The target was an HTH arsR-type domain-containing protein from Pseudomonadota.

Target sequence: MLESDVQPLSAGQVEDVAEVFRLLGEPNRLRIVLACLDGAHEVGEIVERLGLSQSLTSHHLRLLRTARILRAERRGRHVAYALDDDHVRDVVANMVAHLTEAHDHHGHSHPPHDGDLDQSEGAER

Starting minibinder sequence: SEEEEEEEELERALEKLVEAMEKFLETVEEEAKNSGDPQIVRVYKAILAFALYAMLYYVRENGGDEELVRRLESLMEELAKIS

A model of the two together, with the target as the first chain:
């Protein structure tokens, strides 16, 4: 039996990857994501650093959070945003695995969890 | 037929992905010129290069549109120029 057949790449998987690139192709959203690469930042910090309006920045953060490019971290009464690196990597890696028949999982197998917004993001080893 | 509809949906999705990658590349190029952090730009280039390589492989293996292949190859060449 051919259980090792390469499954066809679905339009939905391709569209998920396209959505990530489309969101990041807007310069202000890219700058927001780049500002969050070194750790979690509150809206006010991002607004100050980038010189954007608060309403525009909050709008972009909602889009990036909904698409799981960023994740929200609660810090007391405040919310900070950091890159949701695992989700973005998973979306691209799933597409690549279907296309290239890559053999290996690189590094550790980490089970992805949806909705890990309660979790304080410590350094994951 | 259902196979033709699925192939047309996939081709439309691939076109959207290429367009999104083209726009993303333009933005990365601009950030690289405007003093974006080079290490951060390199991370985003690696992700895009990996996705482009995988797409090129898939399209070639499945007899895909030659115009799509050329667009992906052009993106790969332009991505390689960003330092």
């Amino acid at each position: 039996m051919l259980e090792s057949d390469v499954q066809p790449l679905s339009a939905g998987q391709v569209e998920d990857v396209a959505e990530v690139f489309r969101l990041l192709g807007e310069p202000n959203r890219l700058r927001i994501v780049l500002a969050c690469l070194d750790g979690a930042h509150e809206v006010g910090e991002i607004v100050e650093r980038l010189g954007l309006s608060q309403s525009l920045t909050s709008h972009h953060l909602r889009l990036l959070r909904t698409a799981r490019i960023l994740r929200a971290e609660r810090r007391g009464r405040h919310v900070a945003y950091a890159l949701d690196d695992d989700h973005v990597r998973d979306v691209v890696a799933n597409m690549v695995a279907h296309l290239t028949e890559a053999h290996d999982h690189h590094g550790h197998s980490h089970p992805p969890h949806d909705g890990d917004l309660d979790q304080s993001e410590g350094a994951e080893r | 037929s259902e196979e033709e509809e699925e192939e047309e949906e996939l081709e439309r999705a691939l076109e959207k992905l290429v367009e999104a990658m083209e726009k993303f590349l333009e933005t990365v190029e601009e950030e690289a010129k405007n003093s974006g952090d080079p290490q951060i730009v390199r991370v985003y280039k690696a992700i895009l290069a990996f996705a482009l390589y995988a797409m090129l492989y898939y399209v070639r293996e499945n007899g895909g549109d030659e115009e799509l292949v050329r667009r992906l190859e052009s993106l790969m060449e332009e991505l390689a120029k960003i330092s």

All structures and binding effects described here were model predictions, and experiments might show otherwise.

The first mutant modeled was p.Glu61Lys, and it appeared to impair binding. Glu61, in the binder's second helix, had made no steady contact with the target, and with lysine there the complex could not be modeled with confidence. The replacement reversed a charge, but no lost contact explained the result. The starting design remained the parent sequence.

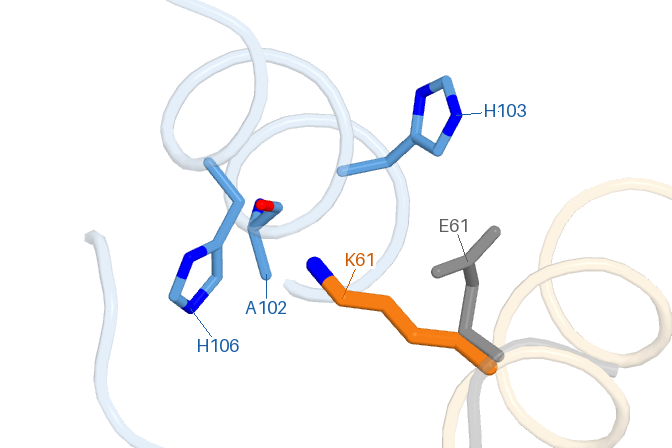
The p.Glu61Lys replacement near target Ala102, His103 and His106, with the old side chain in gray, the new one in orange and target residues in blue. Dashes in these pictures mark polar contacts in a single prediction; the text follows the consensus of the predictions, so the two can differ.

The predicted effect of p.Ala13Leu/p.Leu14Met/p.Phe50Met was to weaken binding. In the binder's first helix, Ala13 had nestled against target Ala11, Val14 and Glu15, and Leu14 against target Val14; in the second, Phe50 had rested on target Val96. The mutant had no reliable binding mode. Leucine may have been too bulky for the space alanine occupied, although either flexible methionine could also have contributed.

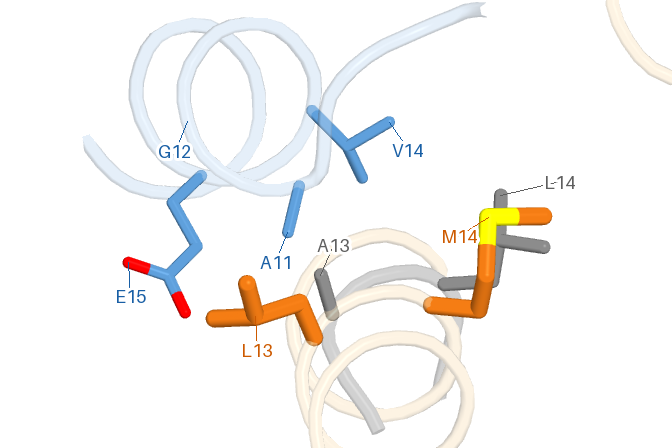
The p.Ala13Leu and p.Leu14Met replacements with target Ala11, Val14 and Glu15.

With p.Leu10Ala/p.Tyr44Trp/p.Met55Arg, the binder's predicted hold on the target loosened greatly. Binder Leu10 had lain against target Leu9, Tyr44 against target Leu24, Leu30 and Leu34, and Met55 had grazed target Met95 and Leu99. The mutant's placement was uncertain. Trimming a side chain, enlarging a ring and bringing a charge near nonpolar residues were all plausible ways to disturb this hydrophobic surface.

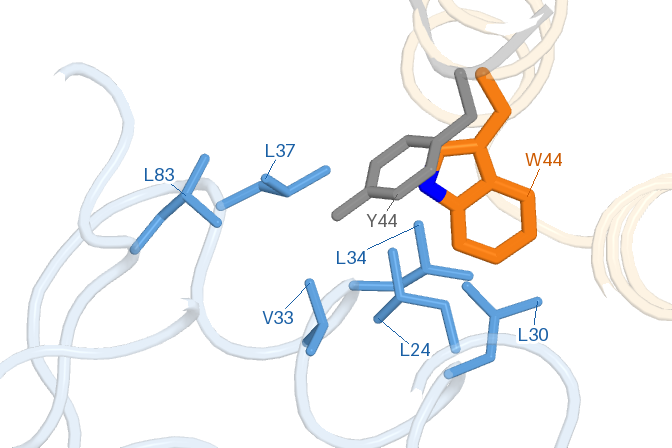
The p.Tyr44Trp replacement with target Leu24, Leu30 and Leu34.

Taken on its own, p.Ile40Leu appeared to favor binding in the model. Isoleucine, in the binder's second helix, had contacted target Leu34 and Leu37, whereas leucine lay against target Leu30 and Arg31. Binder Phe24 also gained contact with target Gly25. Because the two side chains were equal in size and similarly hydrophobic, the benefit probably came from shape, with leucine's more distant branch point suiting this patch. This mutant became the parent sequence.

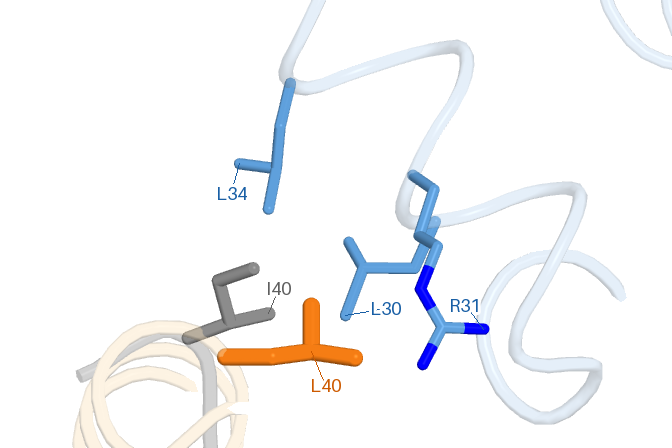
The p.Ile40Leu replacement with target Leu30, Arg31 and Leu34.

The next mutant modeled, p.Tyr44Phe/p.Leu48Lys/p.Tyr57Gln, appeared to impair binding. In the parent sequence, Tyr44 had touched target Leu30 and hydrogen-bonded to the backbone of target Leu24; phenylalanine met target Leu30 and Leu34 without that bond. Lys48 lost leucine's light touch on target Phe21, and Gln57 lost tyrosine's contacts with target Leu99 and His103, including a hydrogen bond to the latter. The binder shifted, and its Leu40 left target Leu30 and Arg31. Reduced nonpolar coverage may have mattered, but no replacement could be singled out.

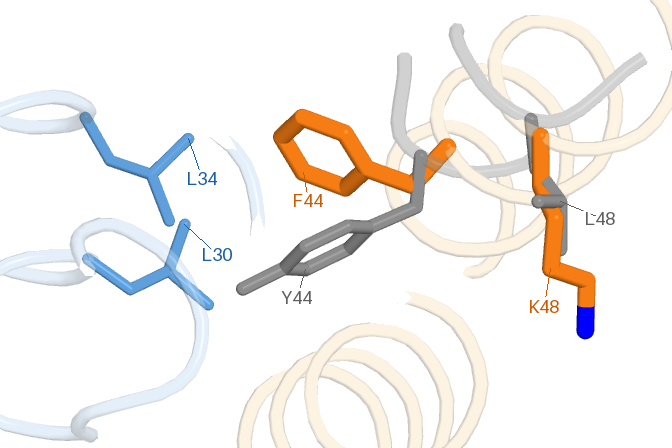
The p.Tyr44Phe and p.Leu48Lys replacements with target Leu30 and Leu34.

What p.Lys16Arg/p.Leu17Met/p.Ala20Ser did to predicted binding was weaken it sharply. Along the binder's first helix, Lys16 had formed a salt bridge with target Glu15, Leu17 had sat among target Val14, Val17, Ala18 and Phe21, and Ala20 had faced target Ala18. No dependable complex emerged. Arginine preserved the charge, but methionine's different shape and serine's polarity may have suited this close, nonpolar fit poorly.

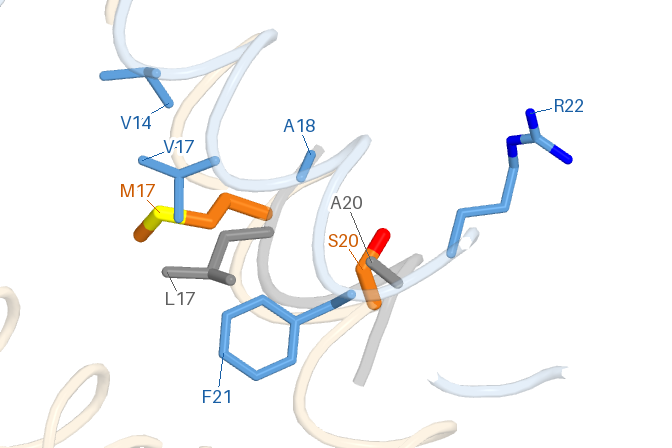
The p.Leu17Met and p.Ala20Ser replacements with target Val14, Val17, Ala18, Phe21 and Arg22.

With p.Glu61Asn, the binder's predicted hold was essentially unchanged. Neither glutamate nor asparagine engaged the target steadily. Elsewhere, binder Phe50 gained contact with target Met95, while binder Tyr57 stopped resting against target His103. The negative charge at position 61 thus seemed dispensable, and its removal alone was unlikely to explain the earlier lysine result. The parent sequence was retained.

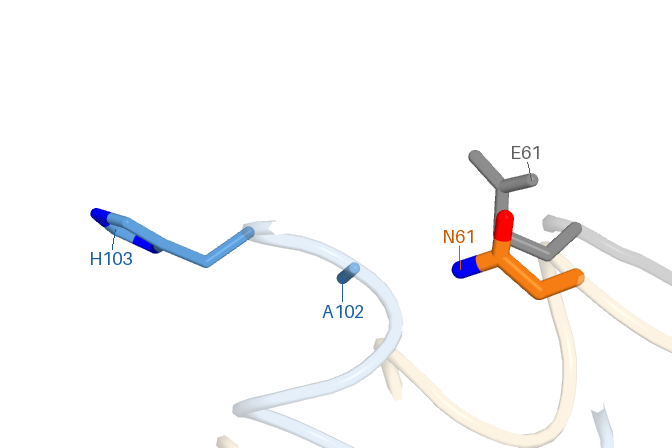
The p.Glu61Asn replacement near target Ala102 and His103.

Taken on its own, p.Leu14Phe appeared to be binding-neutral in the model. Phenylalanine lay against target Val14 as leucine had, while binder Phe50 lost contact with target Val96. The position evidently had room for a larger hydrophobic side chain, but the ring found no additional partner, and the replacement was not carried forward.

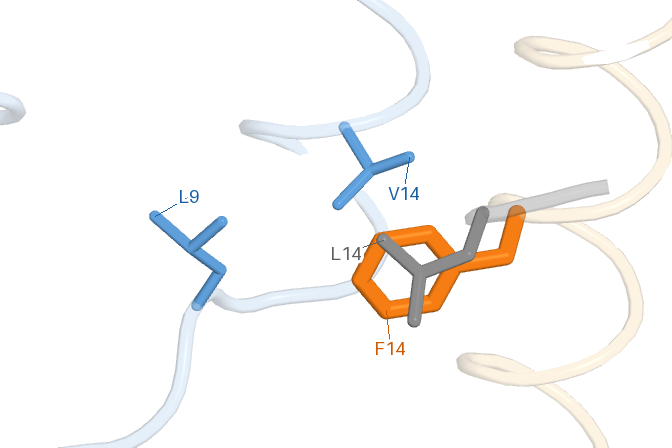
The p.Leu14Phe replacement with target Leu9 and Val14.

When p.Glu9Asn/p.Phe24Tyr/p.Glu61Met was modeled, it appeared to impair binding severely. Binder Glu9 had only brushed target Ala11 and Glu61 had lacked a steady partner, whereas Phe24 had been seated against target Phe21, Leu24 and Gly25. The mutant could not be positioned reliably. Adding a hydroxyl to a ring in such nonpolar surroundings was a plausible cause, although that replacement was not tested alone.

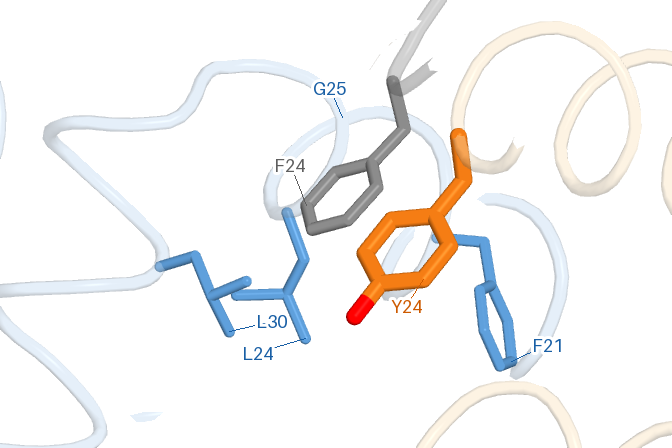
The p.Phe24Tyr replacement with target Phe21, Leu24, Gly25 and Leu30.

The predicted effect of p.Leu10Val/p.Glu31Pro/p.Val43Phe was to weaken binding greatly. Binder Leu10 had skimmed the target from Leu9 to Val14, Glu31 had touched target Pro27 and formed a salt bridge with target Arg31, and Val43 had met target Leu34. The resulting binding mode was uncertain. Proline could not form the salt bridge and may have distorted the first helix, while phenylalanine may have crowded target Leu34.

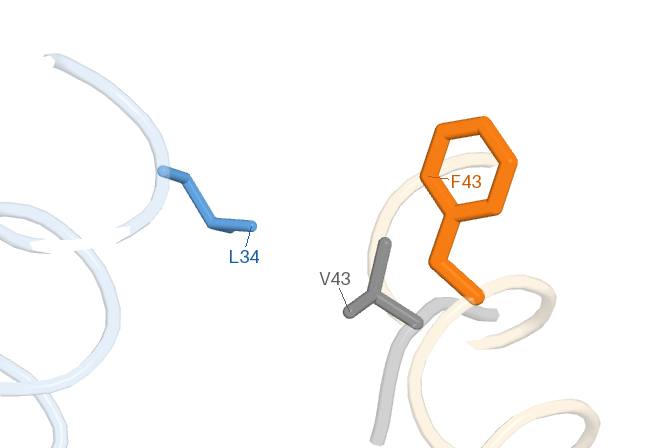
The p.Val43Phe replacement with target Leu34.

With p.Glu3Pro/p.Thr27Ser/p.Tyr44Met, the binder's predicted hold tightened greatly. Binder position 3 had no steady target contact before or after. Ser27 preserved threonine's contact with target Gly25 and its hydrogen bond to that backbone, but no longer touched target Pro27. Met44 gave up tyrosine's hydrogen bond to target Leu24 and only grazed target Gly25 and Leu30. Meanwhile, binder Leu40 reached target Pro27 and binder Ile47 reached target Leu30, although binder Leu17 lost target Phe21.

The smaller side chains at positions 27 and 44 may have let their neighbors settle against the target, though the credit could not be divided among the replacements. The hydrogen bond from Tyr44 was evidently not essential. This mutant became the parent sequence, with all three replacements carried forward alongside Leu40.

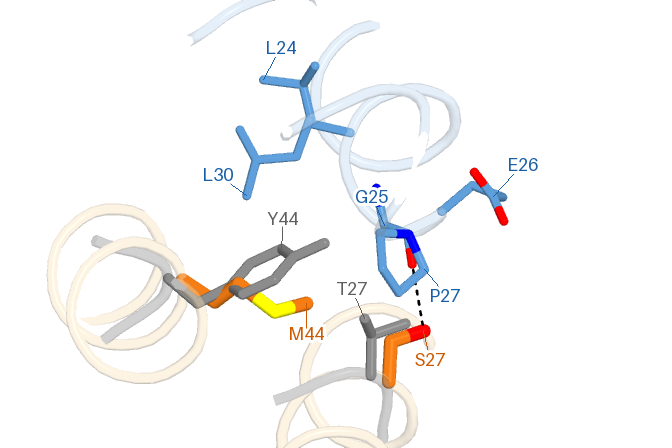
The p.Tyr44Met and p.Thr27Ser replacements with target Leu24, Gly25, Pro27 and Leu30.

Taken together, p.Ala13Arg/p.Tyr57Phe/p.Glu61Arg appeared to disfavor binding strongly in the model. Binder Ala13 had fitted against target Ala11, Val14 and Glu15, Tyr57 had covered target Leu99 and Ala102, and Glu61 had remained unengaged. No trustworthy arrangement was obtained. Arginine at position 13 might in principle have paired with target Glu15, but, like leucine, it may have been too large. The positive charge at position 61 was another candidate cause.

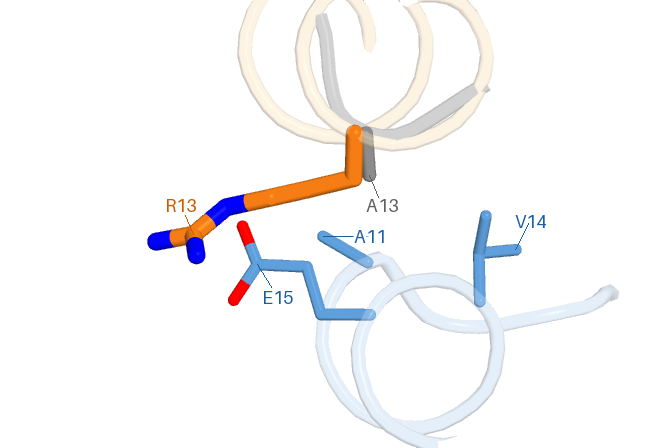
The p.Ala13Arg replacement with target Ala11, Val14 and Glu15.

The mutant modeled next, p.Ala13Asn/p.Leu17Ala/p.Phe24Tyr, appeared to impair binding severely. All three sites lay on the contacting face of the binder's first helix: Ala13 beside target Ala11, Val14 and Glu15, Leu17 against target Val14, Val17 and Ala18, and Phe24 against target Phe21, Leu24 and Gly25. The mutant found no well-defined placement, perhaps because it removed hydrophobic bulk from the middle of this face and added polar groups on either side.

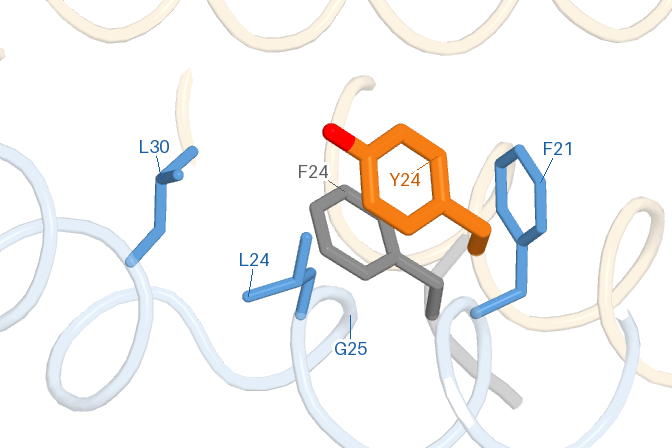
The p.Phe24Tyr replacement with target Phe21, Leu24, Gly25 and Leu30.

What p.Ser27His/p.Glu31Asp/p.Leu40Trp did to predicted binding was weaken it markedly. Binder Ser27 had hydrogen-bonded to the backbone of target Gly25, Glu31 had paired with target Arg31, and Leu40 had fitted against target Pro27, Leu30 and Arg31. The mutant complex was too uncertain to interpret. Histidine and tryptophan may have overfilled this region, and aspartate, though still acidic, had a shorter reach toward the arginine.

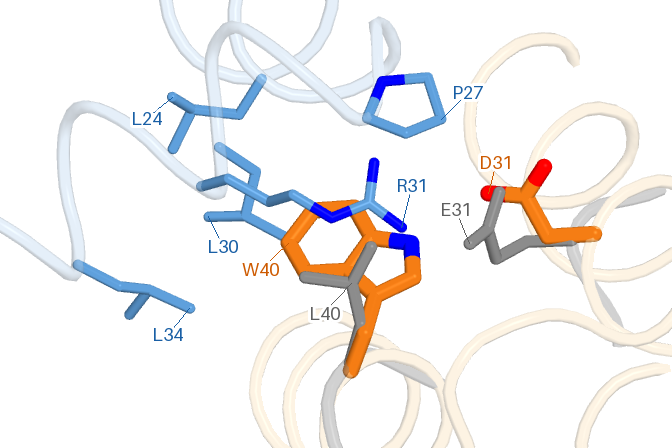
The p.Leu40Trp and p.Glu31Asp replacements with target Pro27, Leu30 and Arg31.

With p.Glu6Arg, the binder's predicted hold was about the same. Neither side chain at this position, early in the first helix, made steady contact with the target, which probably explained why the charge reversal was tolerated. The parent sequence was kept.

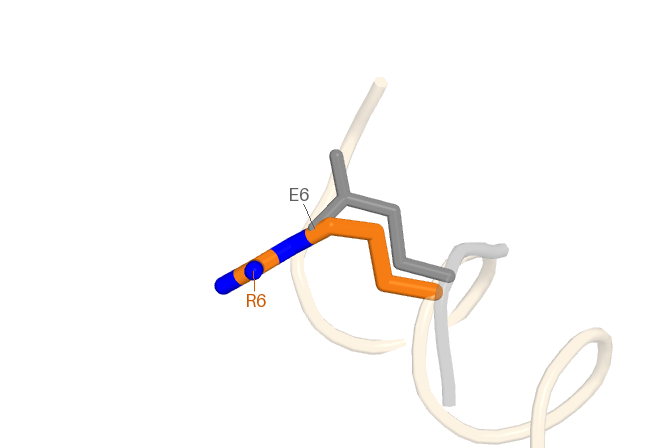
The p.Glu6Arg replacement, with no target residue close enough to be drawn.

Taken together, p.Val43Leu/p.Leu48Ala/p.Tyr57Phe appeared to disfavor binding strongly in the model. In the binder's second helix, Leu43 maintained valine's contact with target Leu34, but Ala48 lost leucine's contact with target Phe21. Phe57 still touched target Ala102 but, unlike tyrosine, did not touch target Leu99. Thinner coverage of these hydrophobic target residues probably contributed, although the replacements were not separated.

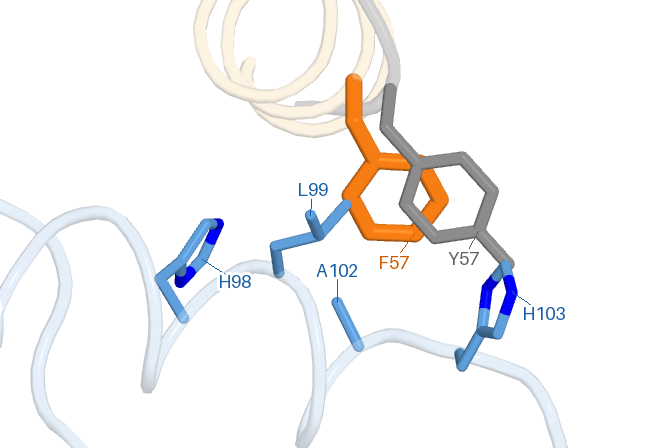
The p.Tyr57Phe replacement with target His98, Leu99, Ala102 and His103.

The best design overall was p.Glu3Pro/p.Thr27Ser/p.Ile40Leu/p.Tyr44Met, which had a confidently modeled interface and was predicted to bind far better than the starting design.

Final sequence: SEPEEEEEELERALEKLVEAMEKFLESVEEEAKNSGDPQLVRVMKAILAFALYAMLYYVRENGGDEELVRRLESLMEELAKIS

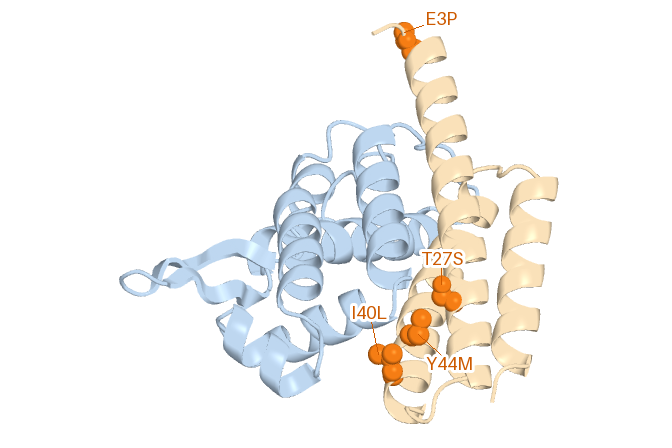
The whole final complex, with the target in pale blue, the binder in pale orange and the side chains that differed from the start as orange spheres.

For this target, the predictions favored two helices presenting a closely fitted, largely hydrophobic face. On the binder's first helix, this meant small Ala13 and Ala20, leucine or phenylalanine at position 14, and Leu17 along target Ala11 to Ala18, followed by Met21 and Phe24 against target Phe21. On the second, it meant Leu40, Val43 and Ile47 over target Pro27, Leu30 and Leu34, Leu48 on target Phe21, and aromatic Phe50, Tyr53, Tyr57 and Tyr58 along target Met95 to Ala102. The favored design also had flexible methionine at position 44 and a small hydroxyl side chain at position 27 for the backbone of target Gly25. Its salt bridges joined binder Lys16 to target Glu15, and binder Glu31 and Asp37 to target Arg31.

The predictions disfavored lysine at binder position 61, as well as mutants that added bulk at positions 13, 27, 40, 43 or 44, polarity at positions 20 or 24, or proline at position 31. They likewise disfavored mutants that gave up Leu17, Leu48 or Tyr57. Apart from the lysine, these cautions rested on combined replacements, so each individual preference remained an inference.